The target is DRH79_02240, a UPF0102 family protein from a Cloacimonadota bacterium; the sequence used may be a single domain of it. The site is a stretch of β-strand flanked by helices and loops, where aliphatic and aromatic side chains lie among charged ones. The binder is a nanobody of 120 residues.

Target sequence: MNLEHNKRLGQSGEDSAVDFLLSNGYKIITRNYHSAYGEIDIIALKDDTIVFIEVKTRSSNTEAALNSVSVSKQTKLTKTASIFLSQHTSYEQLATRFDVISIIHKSNRQQLNHLKDAF

Starting nanobody: QVQLQESGGGLVQAGGSLRLSCAASGSISEIIFMDWDRQAPGKQRELVATITSFDYINYADSVKGRFTISRDNAKNTVYLQMNSLKPEDTAVYYCNAEEPERGGSLRTYWGQGTQVTVSS

The predicted pose of the binder on its target:
């Protein structure tokens, strides 16, 4: 089995989310922003709005409730976003939003759903 | 208010290298995005490379592996190292910066541009 073949097939859902965001007019501020409370997968900018993005990747045919983010995870994301803004106080003048990108891999196809303002 | 000054453009043969510099008149540490864009005659301006205040870097597919963006906050300067240049890289290269301003919007600053010409 060719190692290069496996790397190509293993492209991460986060990379796909970034490609989608860029092609839809978003600019990426940073990825994998970490705090004591958790991590935000992607922080982006669109229309003078800072967008905090959680990326969820699935390989199951089951799609029920898979776009949701648990209350515990929402709390961690909100606290991490607050840390980000407190360390960059000029950014606090911009509107903020939390989005979810869900990526479902079925066979050799990929379905991407972008839920804006998810929580 | 930040002013941007590009330098390092010029004429170079295909396969050659150039290093562009973008010197800022003030601190770049609070600027969200520092970008290099380019525009060839009769074409739309396109993003070439971006570097953020978090040192997150993104490149256009057409330049990946050949161009490298970097910055030096102490010198308030952003660089674009361009290697393995091709005639299709011929364009005016613009440095630009985006930062938040009062009122909840972004302000964009542009340099004057520097010409890069790659001959075959």
């Amino acid at each position: 089995m060719n190692l290069e073949h496996n790397k190509r097939l293993g492209q991460s859902g986060e990379d796909s989310a970034v490609d989608f965001l860029l092609s839809n007019g978003y600019k990426i501020i940073t990825r994998n922003y970490h705090s004591a409370y958790g991590e935000i997968d992607i922080i982006a900018l669109k229309d003078d709005t800072i967008v905090f993005i959680e990326v969820k990747t699935r390989s199951s045919n089951t799609e029920a409730a898979l776009n949701s983010v648990s209350v515990s995870k929402q709390t961690k994301l909100t606290k991490t976003a607050s840390i980000f803004l407190s360390q960059h106080t000029s950014y606090e003048q911009l509107a903020t939003r939390f989005d979810v990108i869900s990526i479902i891999h079925k066979s050799n196809r990929q379905q991407l759903n972008h839920l804006k303002d998810a929580f | 208010q930040v002013q941007l000054q590009e330098s390092g453009g010029g004429l170079v043969q295909a396969g050659g290298s150039l290093r562009l510099s973008c010197a800022a008149s003030g601190s770049i540490s609070e600027i969200i995005f520092m970008d290099w864009d380019r525009q060839a005659p009769g074409k739309q301006r396109e993003l070439v490379a971006t570097i953020t205040s978090f040192d997150y870097i993104n490149y256009a597919d057409s330049v990946k592996g050949r161009f490298t963006i970097s910055r030096d906050n102490a010198k308030n300067t952003v660089y674009l190292q361009m290697n393995s240049l091709k005639p299709e890289d011929t364009a005016v290269y613009y440095c630009n910066a985006e930062e938040p301003e009062r009122g909840g919007s972004l302000r964009t600053y542009w340099g004057q541009g520097t010409q890069v010409t790659v001959s075959s």

All structures and outcomes here are computed, not measured, and reflect how a structure prediction model rates each variant's interface. Residues are numbered sequentially along each chain, without an antibody numbering scheme.

In the starting complex, the nanobody's CDR1 and CDR2 loops cover the target strand from Lys27 to Arg31, while CDR3 reaches target Leu45, Asp48 and the region around Tyr91. Each swap is made on the running best, initially the starting nanobody.

## Variant 1: Tyr56Phe

Tyr56 in CDR2 lies against target Ile28, Thr30 and Arg31, and the swap removes only its hydroxyl. Tyr56Phe is predicted to destabilize the complex and is set aside.

The variant cannot be placed on the target with confidence. The hydroxyl may suit the polar surroundings of target Thr30 and Arg31, although the packing contacts alone do not explain the loss.

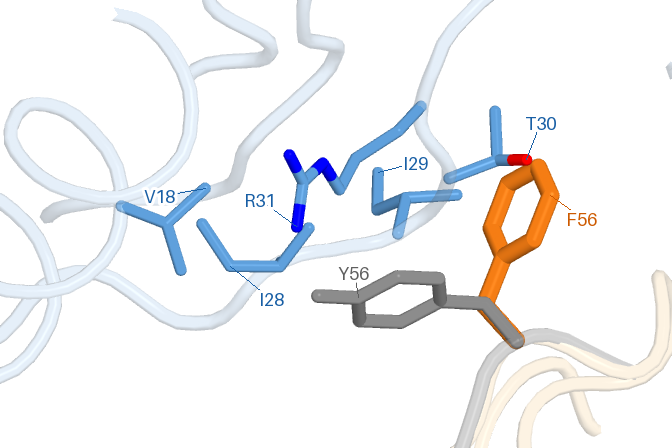
Tyr56Phe laid onto the earlier design's pose, with the old side chain gray, the new one orange, and target residues including Ile28, Thr30 and Arg31 blue. The close-ups each come from a single predicted structure, whose polar contacts are dashed; some don't hold up in repeat predictions, and the text doesn't count them.

## Variant 2: Phe33Gln

Phe33 in CDR1 rests on target Lys27, Ile28, Ile29 and Leu45. With a polar amide in place of the ring, the modelled complex is probably looser than that of the running best, and the swap is dropped.

No reliable binding geometry emerges. An amide is presumably a poor partner for this largely hydrocarbon patch, where it would shed water with little compensation.

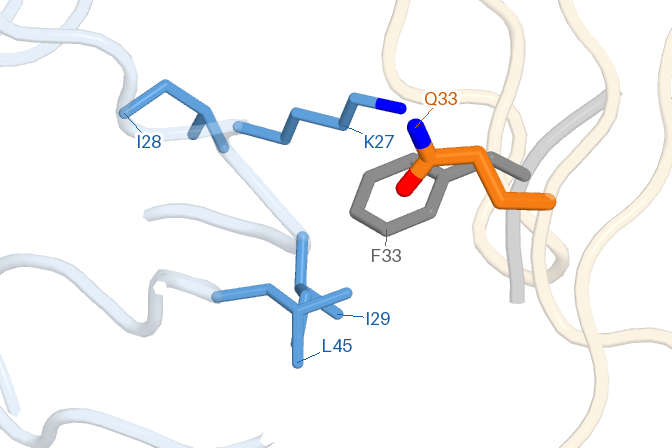
Phe33Gln beside target Lys27, Ile28, Ile29 and Leu45.

## Variant 3: Phe33Met

The same ring, spanning target Lys27 to Ile29 and Leu45, now gives way to a flexible thioether. As a variant of the running best, Phe33Met is a stronger predicted binder, and it is carried forward.

Met33 touches only target Lys27, and binder Ile32 loses its contact with target Ile29. The contacts therefore do not explain the gain, though methionine may offer nonpolar surface that is easier to accommodate.

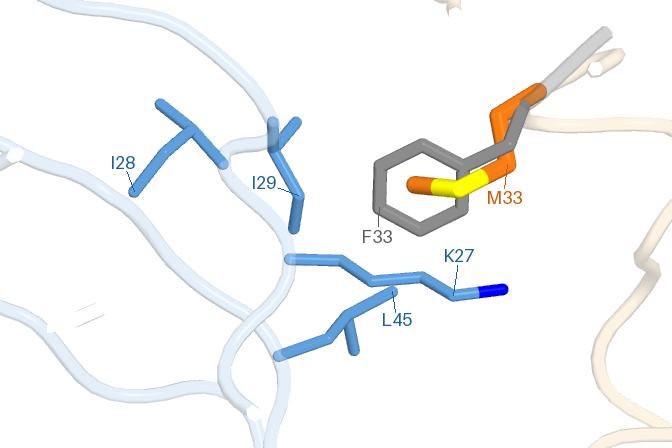
Phe33Met with target Lys27, Ile28, Ile29 and Leu45.

## Variant 4: Tyr56Phe with Met33

With Met33 in place, binder Tyr56 still meets target Ile28, Thr30 and Arg31, and its hydroxyl is again removed. Against the running best, the variant is expected to bind far more weakly, so tyrosine stays.

Its position on the target is uncertain. A loss in both backgrounds suggests that the ring alone is insufficient here.

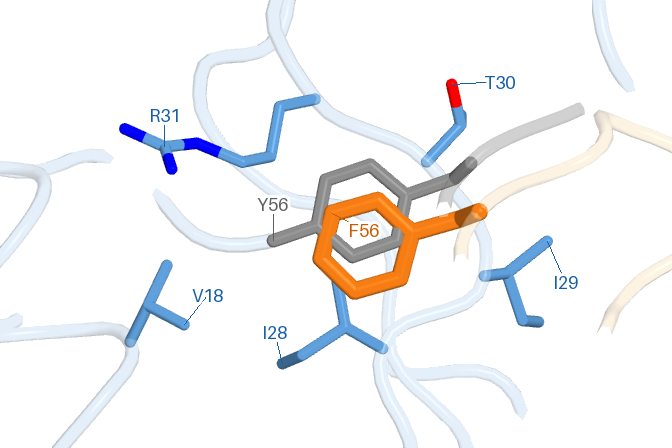
Tyr56Phe near target Ile28, Ile29, Thr30 and Arg31.

## Variant 5: Phe54Ser

Phe54 in CDR2 sits among target Ile29, Thr30, Tyr33, Phe84, His88 and Tyr91. The binder with a small, polar serine here is a much weaker predicted hit than the running best and is discarded.

The prediction settles on no convincing complex. Serine probably leaves this aromatic pocket unfilled.

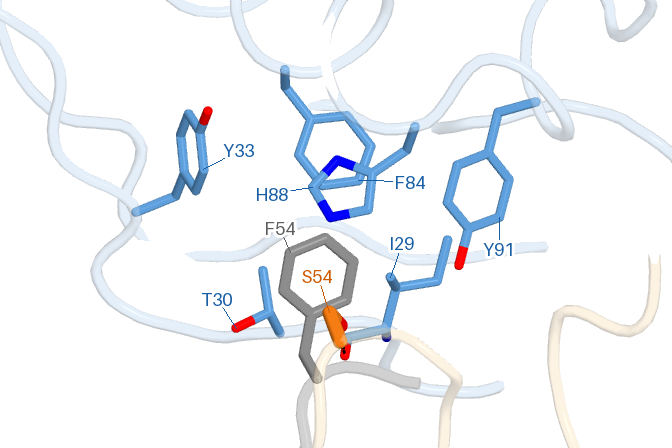
Phe54Ser among target Tyr33, Phe84, His88 and Tyr91.

## Variant 6: Pro100Tyr

Pro100 in CDR3, which touches target Leu94 in the running best, becomes tyrosine. The computed outcome is a greatly destabilized complex, and proline is retained.

There is no dependable pose from which to read new contacts. Proline restricts the backbone, so the swap may unsettle the loop as well as crowd the contact.

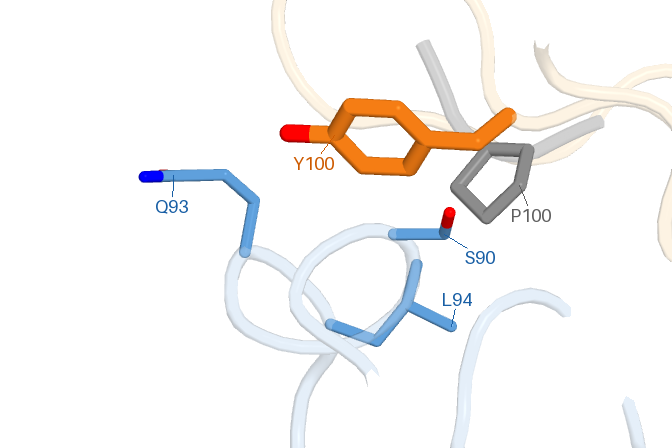
Pro100Tyr beside target Ser90, Gln93 and Leu94.

## Variant 7: Phe54Gly

Glycine removes the whole side chain that binder Phe54 sets against target Ile29, Thr30 and the surrounding rings. The prediction flags Phe54Gly as probably far looser than the running best, which stands.

As with serine, the nanobody has no well-defined placement. A vacant pocket is the likely cause, perhaps compounded by a more flexible CDR2.

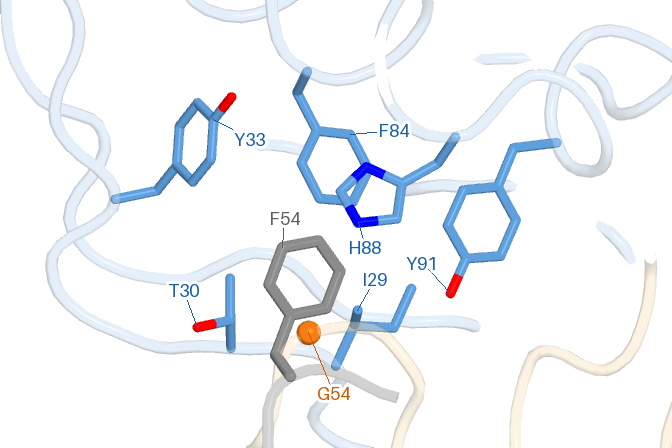
Phe54Gly with target Ile29, Thr30, Phe84, His88 and Tyr91.

## Variant 8: Leu106Tyr

Leu106 in CDR3 leans on target Leu45 and makes a backbone hydrogen bond to target Asp48. As a variant of the running best, Leu106Tyr is modelled as a far weaker binder and is not kept.

No trustworthy arrangement of the two proteins is found. The long, rigid phenol may not fit where leucine does while leaving the backbone in position to bond.

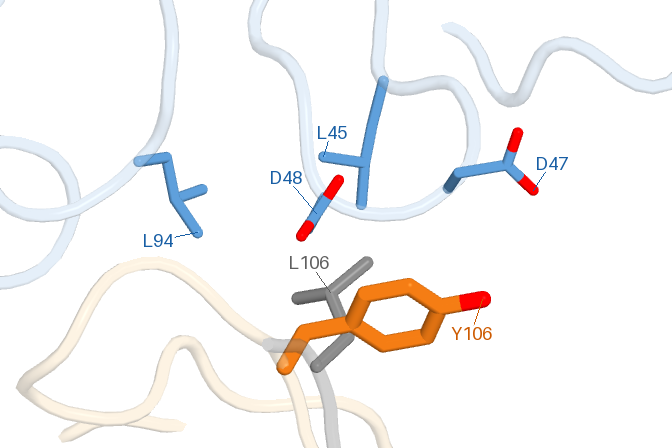
Leu106Tyr near target Leu45, Asp47, Asp48 and Leu94.

## Variant 9: Phe54Leu

Binder Phe54, bordered by target Ile29, Thr30, Tyr33, Phe84, His88 and Tyr91, is exchanged for an aliphatic side chain. Compared with the running best, Phe54Leu is predicted to bind more tightly, and it is adopted.

Leu54 gives up target Ile29 but keeps the other neighbours. The pocket apparently needs nonpolar bulk of a suitable shape, which need not be aromatic.

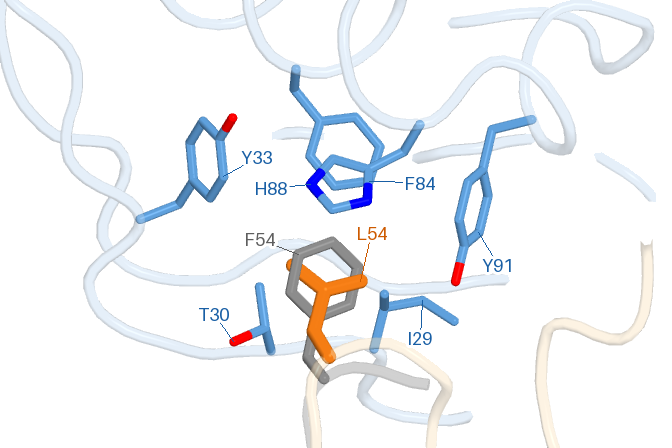
Phe54Leu among target Thr30, Tyr33, Phe84, His88 and Tyr91.

## Variant 10: Thr52Ser

Thr52 in CDR2 rests against target Ile29 and hydrogen-bonds to its backbone. Serine keeps the hydroxyl and omits the methyl group. The binder with Thr52Ser is a stronger computed hit and becomes the running best.

Ser52 preserves both interactions. Elsewhere, binder Ile32 gains contact with target Leu45, and binder Tyr56 gains a hydrogen bond to target Arg31. Removing the methyl may let the loops settle more closely on the target.

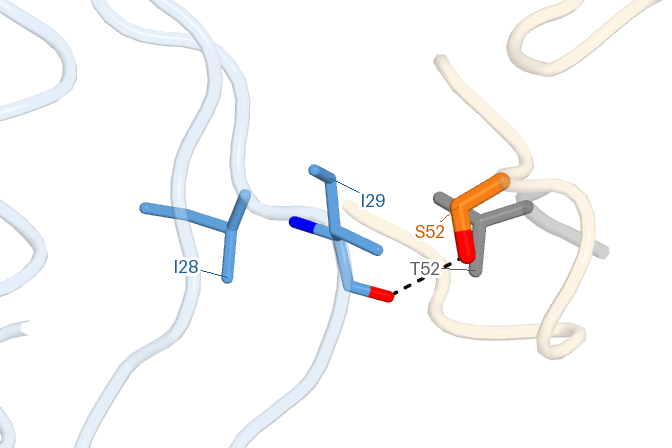
Thr52Ser beside target Ile28 and Ile29.

## Variant 11: Met33Phe

Binder Met33, touching target Lys27, reverts to phenylalanine in a design that now carries Ser52 and Leu54. The swap destabilizes the modelled complex, so methionine remains.

The ring recovers target Ile28, Ile29 and Leu45 alongside Lys27, but binder Ile32 loses target Leu45 and Ser90. Phenylalanine's broader footprint may come at its neighbour's expense.

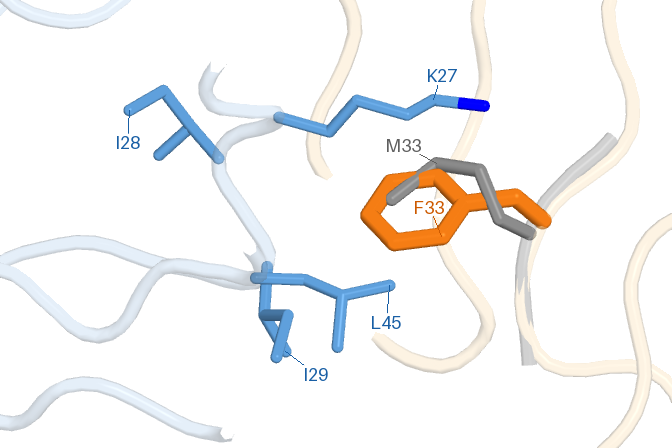
Met33Phe with target Lys27, Ile28, Ile29 and Leu45.

## Variant 12: Leu54Ile

Binder Leu54 now contacts target Thr30, Phe84, His88 and Tyr91. Isoleucine has the same volume but branches nearer the backbone. This variant is predicted to be a far weaker binder than the running best, and leucine is kept.

Ile54 retains target Phe84 and His88 but loses Thr30 and Tyr91, while both it and binder Met33 pick up target Ile29. The pocket seems to discriminate by shape, since the isomers are similarly hydrophobic.

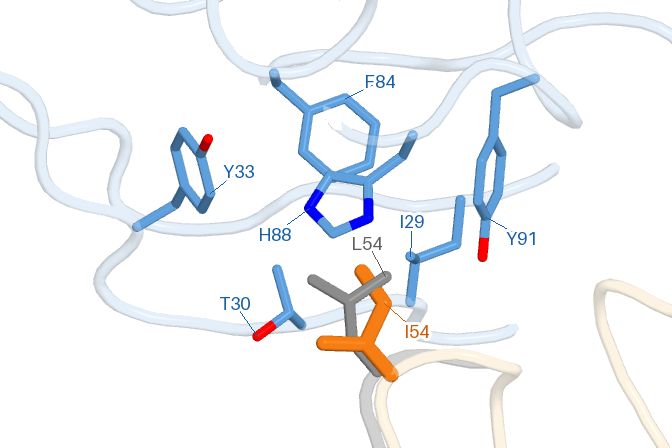
Leu54Ile among target Ile29, Thr30, Phe84, His88 and Tyr91.

## Variant 13: Ser52Asn

Binder Ser52, which touches target Ile29 and bonds to its backbone, becomes the larger asparagine. Relative to the running best, the variant is expected to bind much more weakly and is dropped.

The hydrogen bond survives, but the packing against target Ile29 does not. Binder Ile32 also leaves target Leu45, and binder Tyr56 loses its bond to target Arg31. These are the contacts that arrived with serine, which suggests that extra bulk disturbs the seating of the loops.

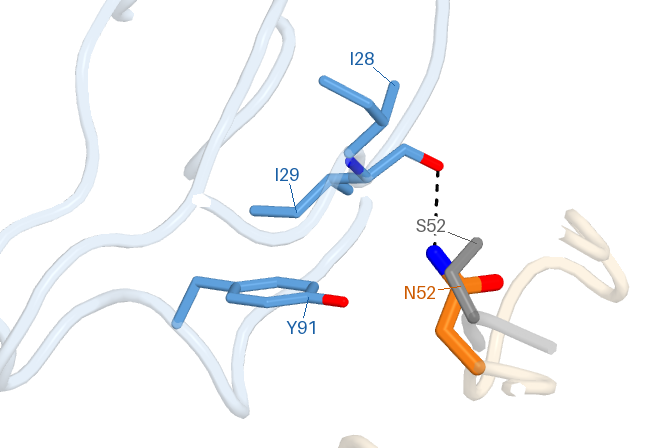
Ser52Asn near target Ile28, Ile29 and Tyr91.

## Variant 14: Ser52Lys

A long, cationic lysine replaces binder Ser52 at the backbone of target Ile29. In the prediction, this binder is a far weaker hit than the running best, so serine stays.

No credible docking results. Lysine probably cannot fit a space suited to a short hydroxyl side chain, and burying its charge would be costly.

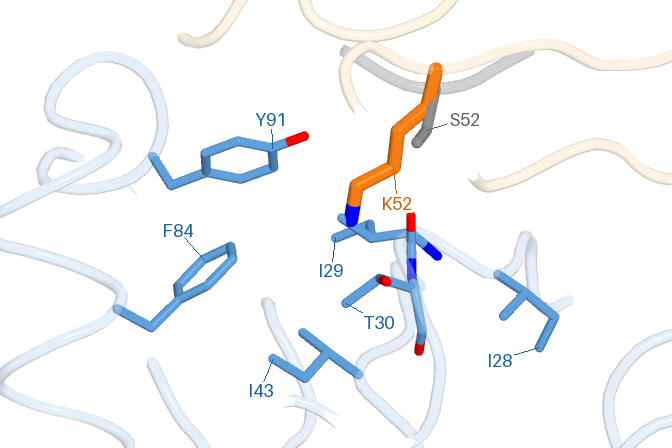
Ser52Lys laid onto the earlier design's pose, with target Ile29, Thr30, Ile43, Phe84 and Tyr91.

## Variant 15: Tyr56Arg

Binder Tyr56 now lies along target Ile28 through Arg31 and hydrogen-bonds to Arg31. Swapping it for arginine is computed to destabilize the complex severely, and the running best is unchanged.

The binding mode becomes uncertain. The likely penalties are the loss of the ring's packing and a new positive charge beside target Arg31.

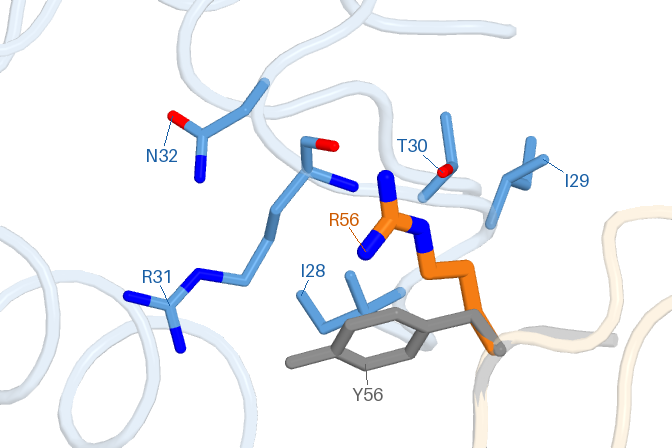
Tyr56Arg laid onto the earlier design's pose, beside target Ile28 through Asn32.

## Variant 16: Asp35Asn

Asp35 in CDR1 forms a salt bridge with target Lys27. Asparagine has nearly the same shape without the charge. The prediction flags Asp35Asn as probably tighter than the running best, and it is carried forward.

Asn35 only grazes target Lys27, while Leu47 of the nanobody framework gains contact with that lysine. Binder Glu98 also pairs with target Lys27, so a second carboxylate may cost more in desolvation than it returns.

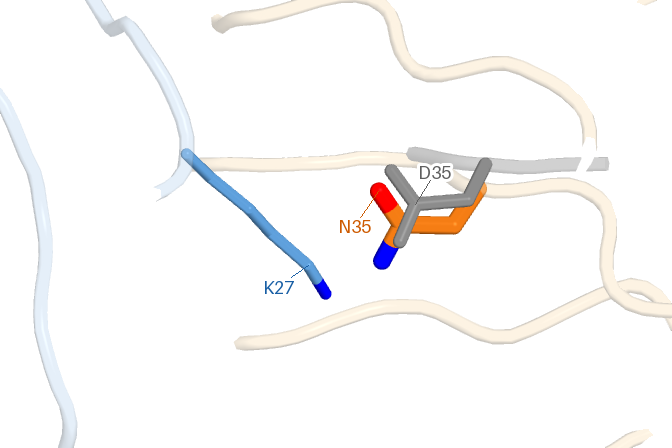
Asp35Asn beside target Lys27.

## Variant 17: Met33Phe with Asn35

Binder Met33, still against target Lys27, is again replaced by phenylalanine, now with Asn35 nearby. The variant is modelled as about as effective a binder as the running best, which keeps methionine.

The ring once more covers target Lys27 to Ile29 and Leu45, and binder Ile32 loses target Leu45 and Ser90. The same exchange is unfavorable with Asp35, so the preference seems to depend on context in a way these contacts do not explain.

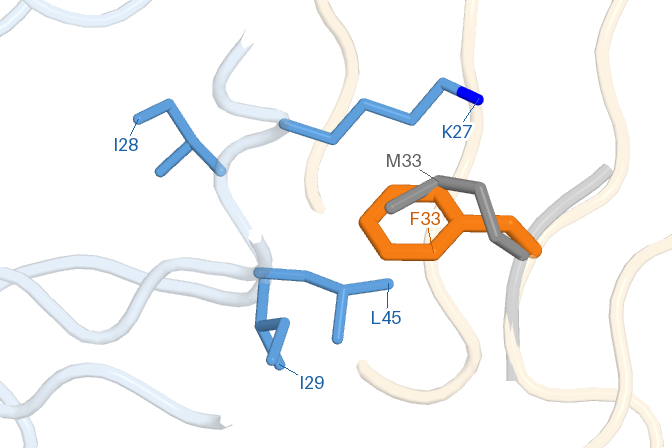
Met33Phe near target Lys27, Ile28, Ile29 and Leu45.

## Variant 18: Leu106Phe

Binder Leu106 now nestles against target Leu45 and Leu94, with its backbone bonded to target Asp48. With phenylalanine here, predicted binding is far weaker than for the running best, and leucine stays.

Phe106 loses all of these interactions and meets target Asp47 instead. Binder Met33 gains target Ile29, while binder Ile32 loses target Ser90. Together with the tyrosine result, this suggests that an aromatic ring fits poorly against the target's leucines.

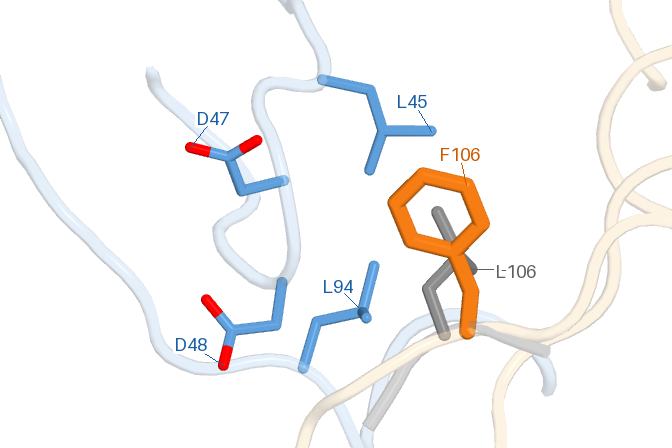
Leu106Phe with target Leu45, Asp47, Asp48 and Leu94.

## Variant 19: Ser53Asp

Ser53 in CDR2 hydrogen-bonds to target Tyr91. The binder with aspartate here is predicted to be a hit comparable to the running best, and the swap is not adopted.

Asp53 keeps the bond and adds packing against target Tyr91, while binder Ile32 loses target Ser90. Either side chain can apparently partner the phenol, and the other changes may offset each other.

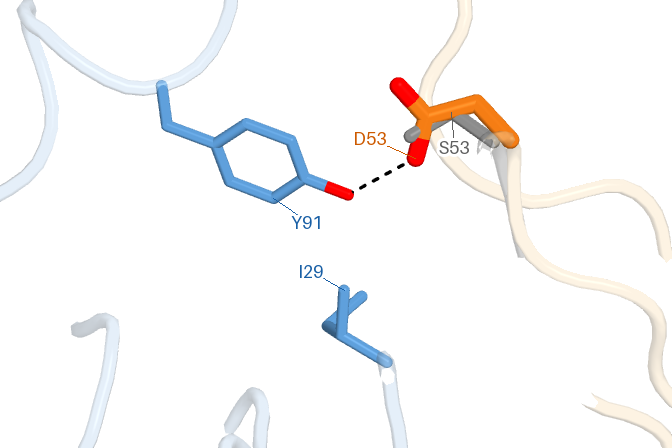
Ser53Asp beside target Ile29 and Tyr91.

## The resulting design

The best design overall is Phe33Met/Asp35Asn/Thr52Ser/Phe54Leu. Its interface is modelled with confidence, and it is predicted to bind far better than the starting nanobody.

Final sequence: QVQLQESGGGLVQAGGSLRLSCAASGSISEIIMMNWDRQAPGKQRELVATISSLDYINYADSVKGRFTISRDNAKNTVYLQMNSLKPEDTAVYYCNAEEPERGGSLRTYWGQGTQVTVSS

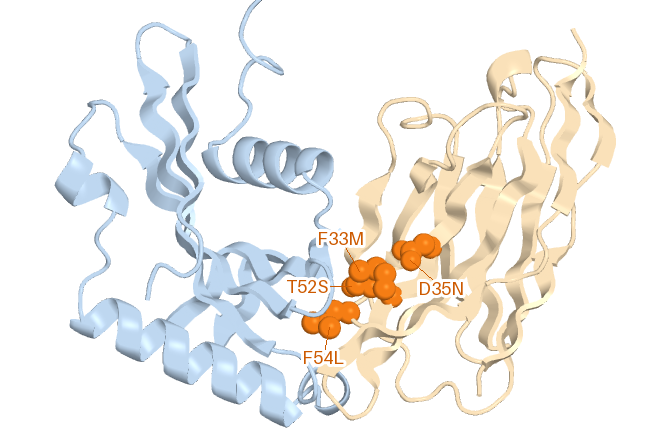
The whole final complex, with the target pale blue, the binder pale orange, and the side chains that differ from the start as orange spheres.

The predictions favor a CDR2 closely fitted to the target's strand and adjoining pocket. Binder position 52 does best with a small serine bonded to the backbone of target Ile29, and poorly with asparagine or lysine. Position 54 favors leucine against target Thr30, Phe84, His88 and Tyr91, with phenylalanine next and isoleucine, serine and glycine far behind. Position 56 favors tyrosine, which covers the strand and bonds to target Arg31, over phenylalanine or arginine. Position 53 accepts serine or aspartate as a partner for target Tyr91.

Around target Lys27, the favored arrangement is a salt bridge from binder Glu98, a neutral Asn35, and packing from binder Met33, Leu47 and Thr50. Position 33 prefers a nonpolar side chain to glutamine, and phenylalanine matches methionine only in the design carrying Asn35. In CDR3, the predictions favor keeping Pro100 against target Leu94 and Leu106 against target Leu45 and Leu94, and avoiding the aromatic replacements tried at those positions.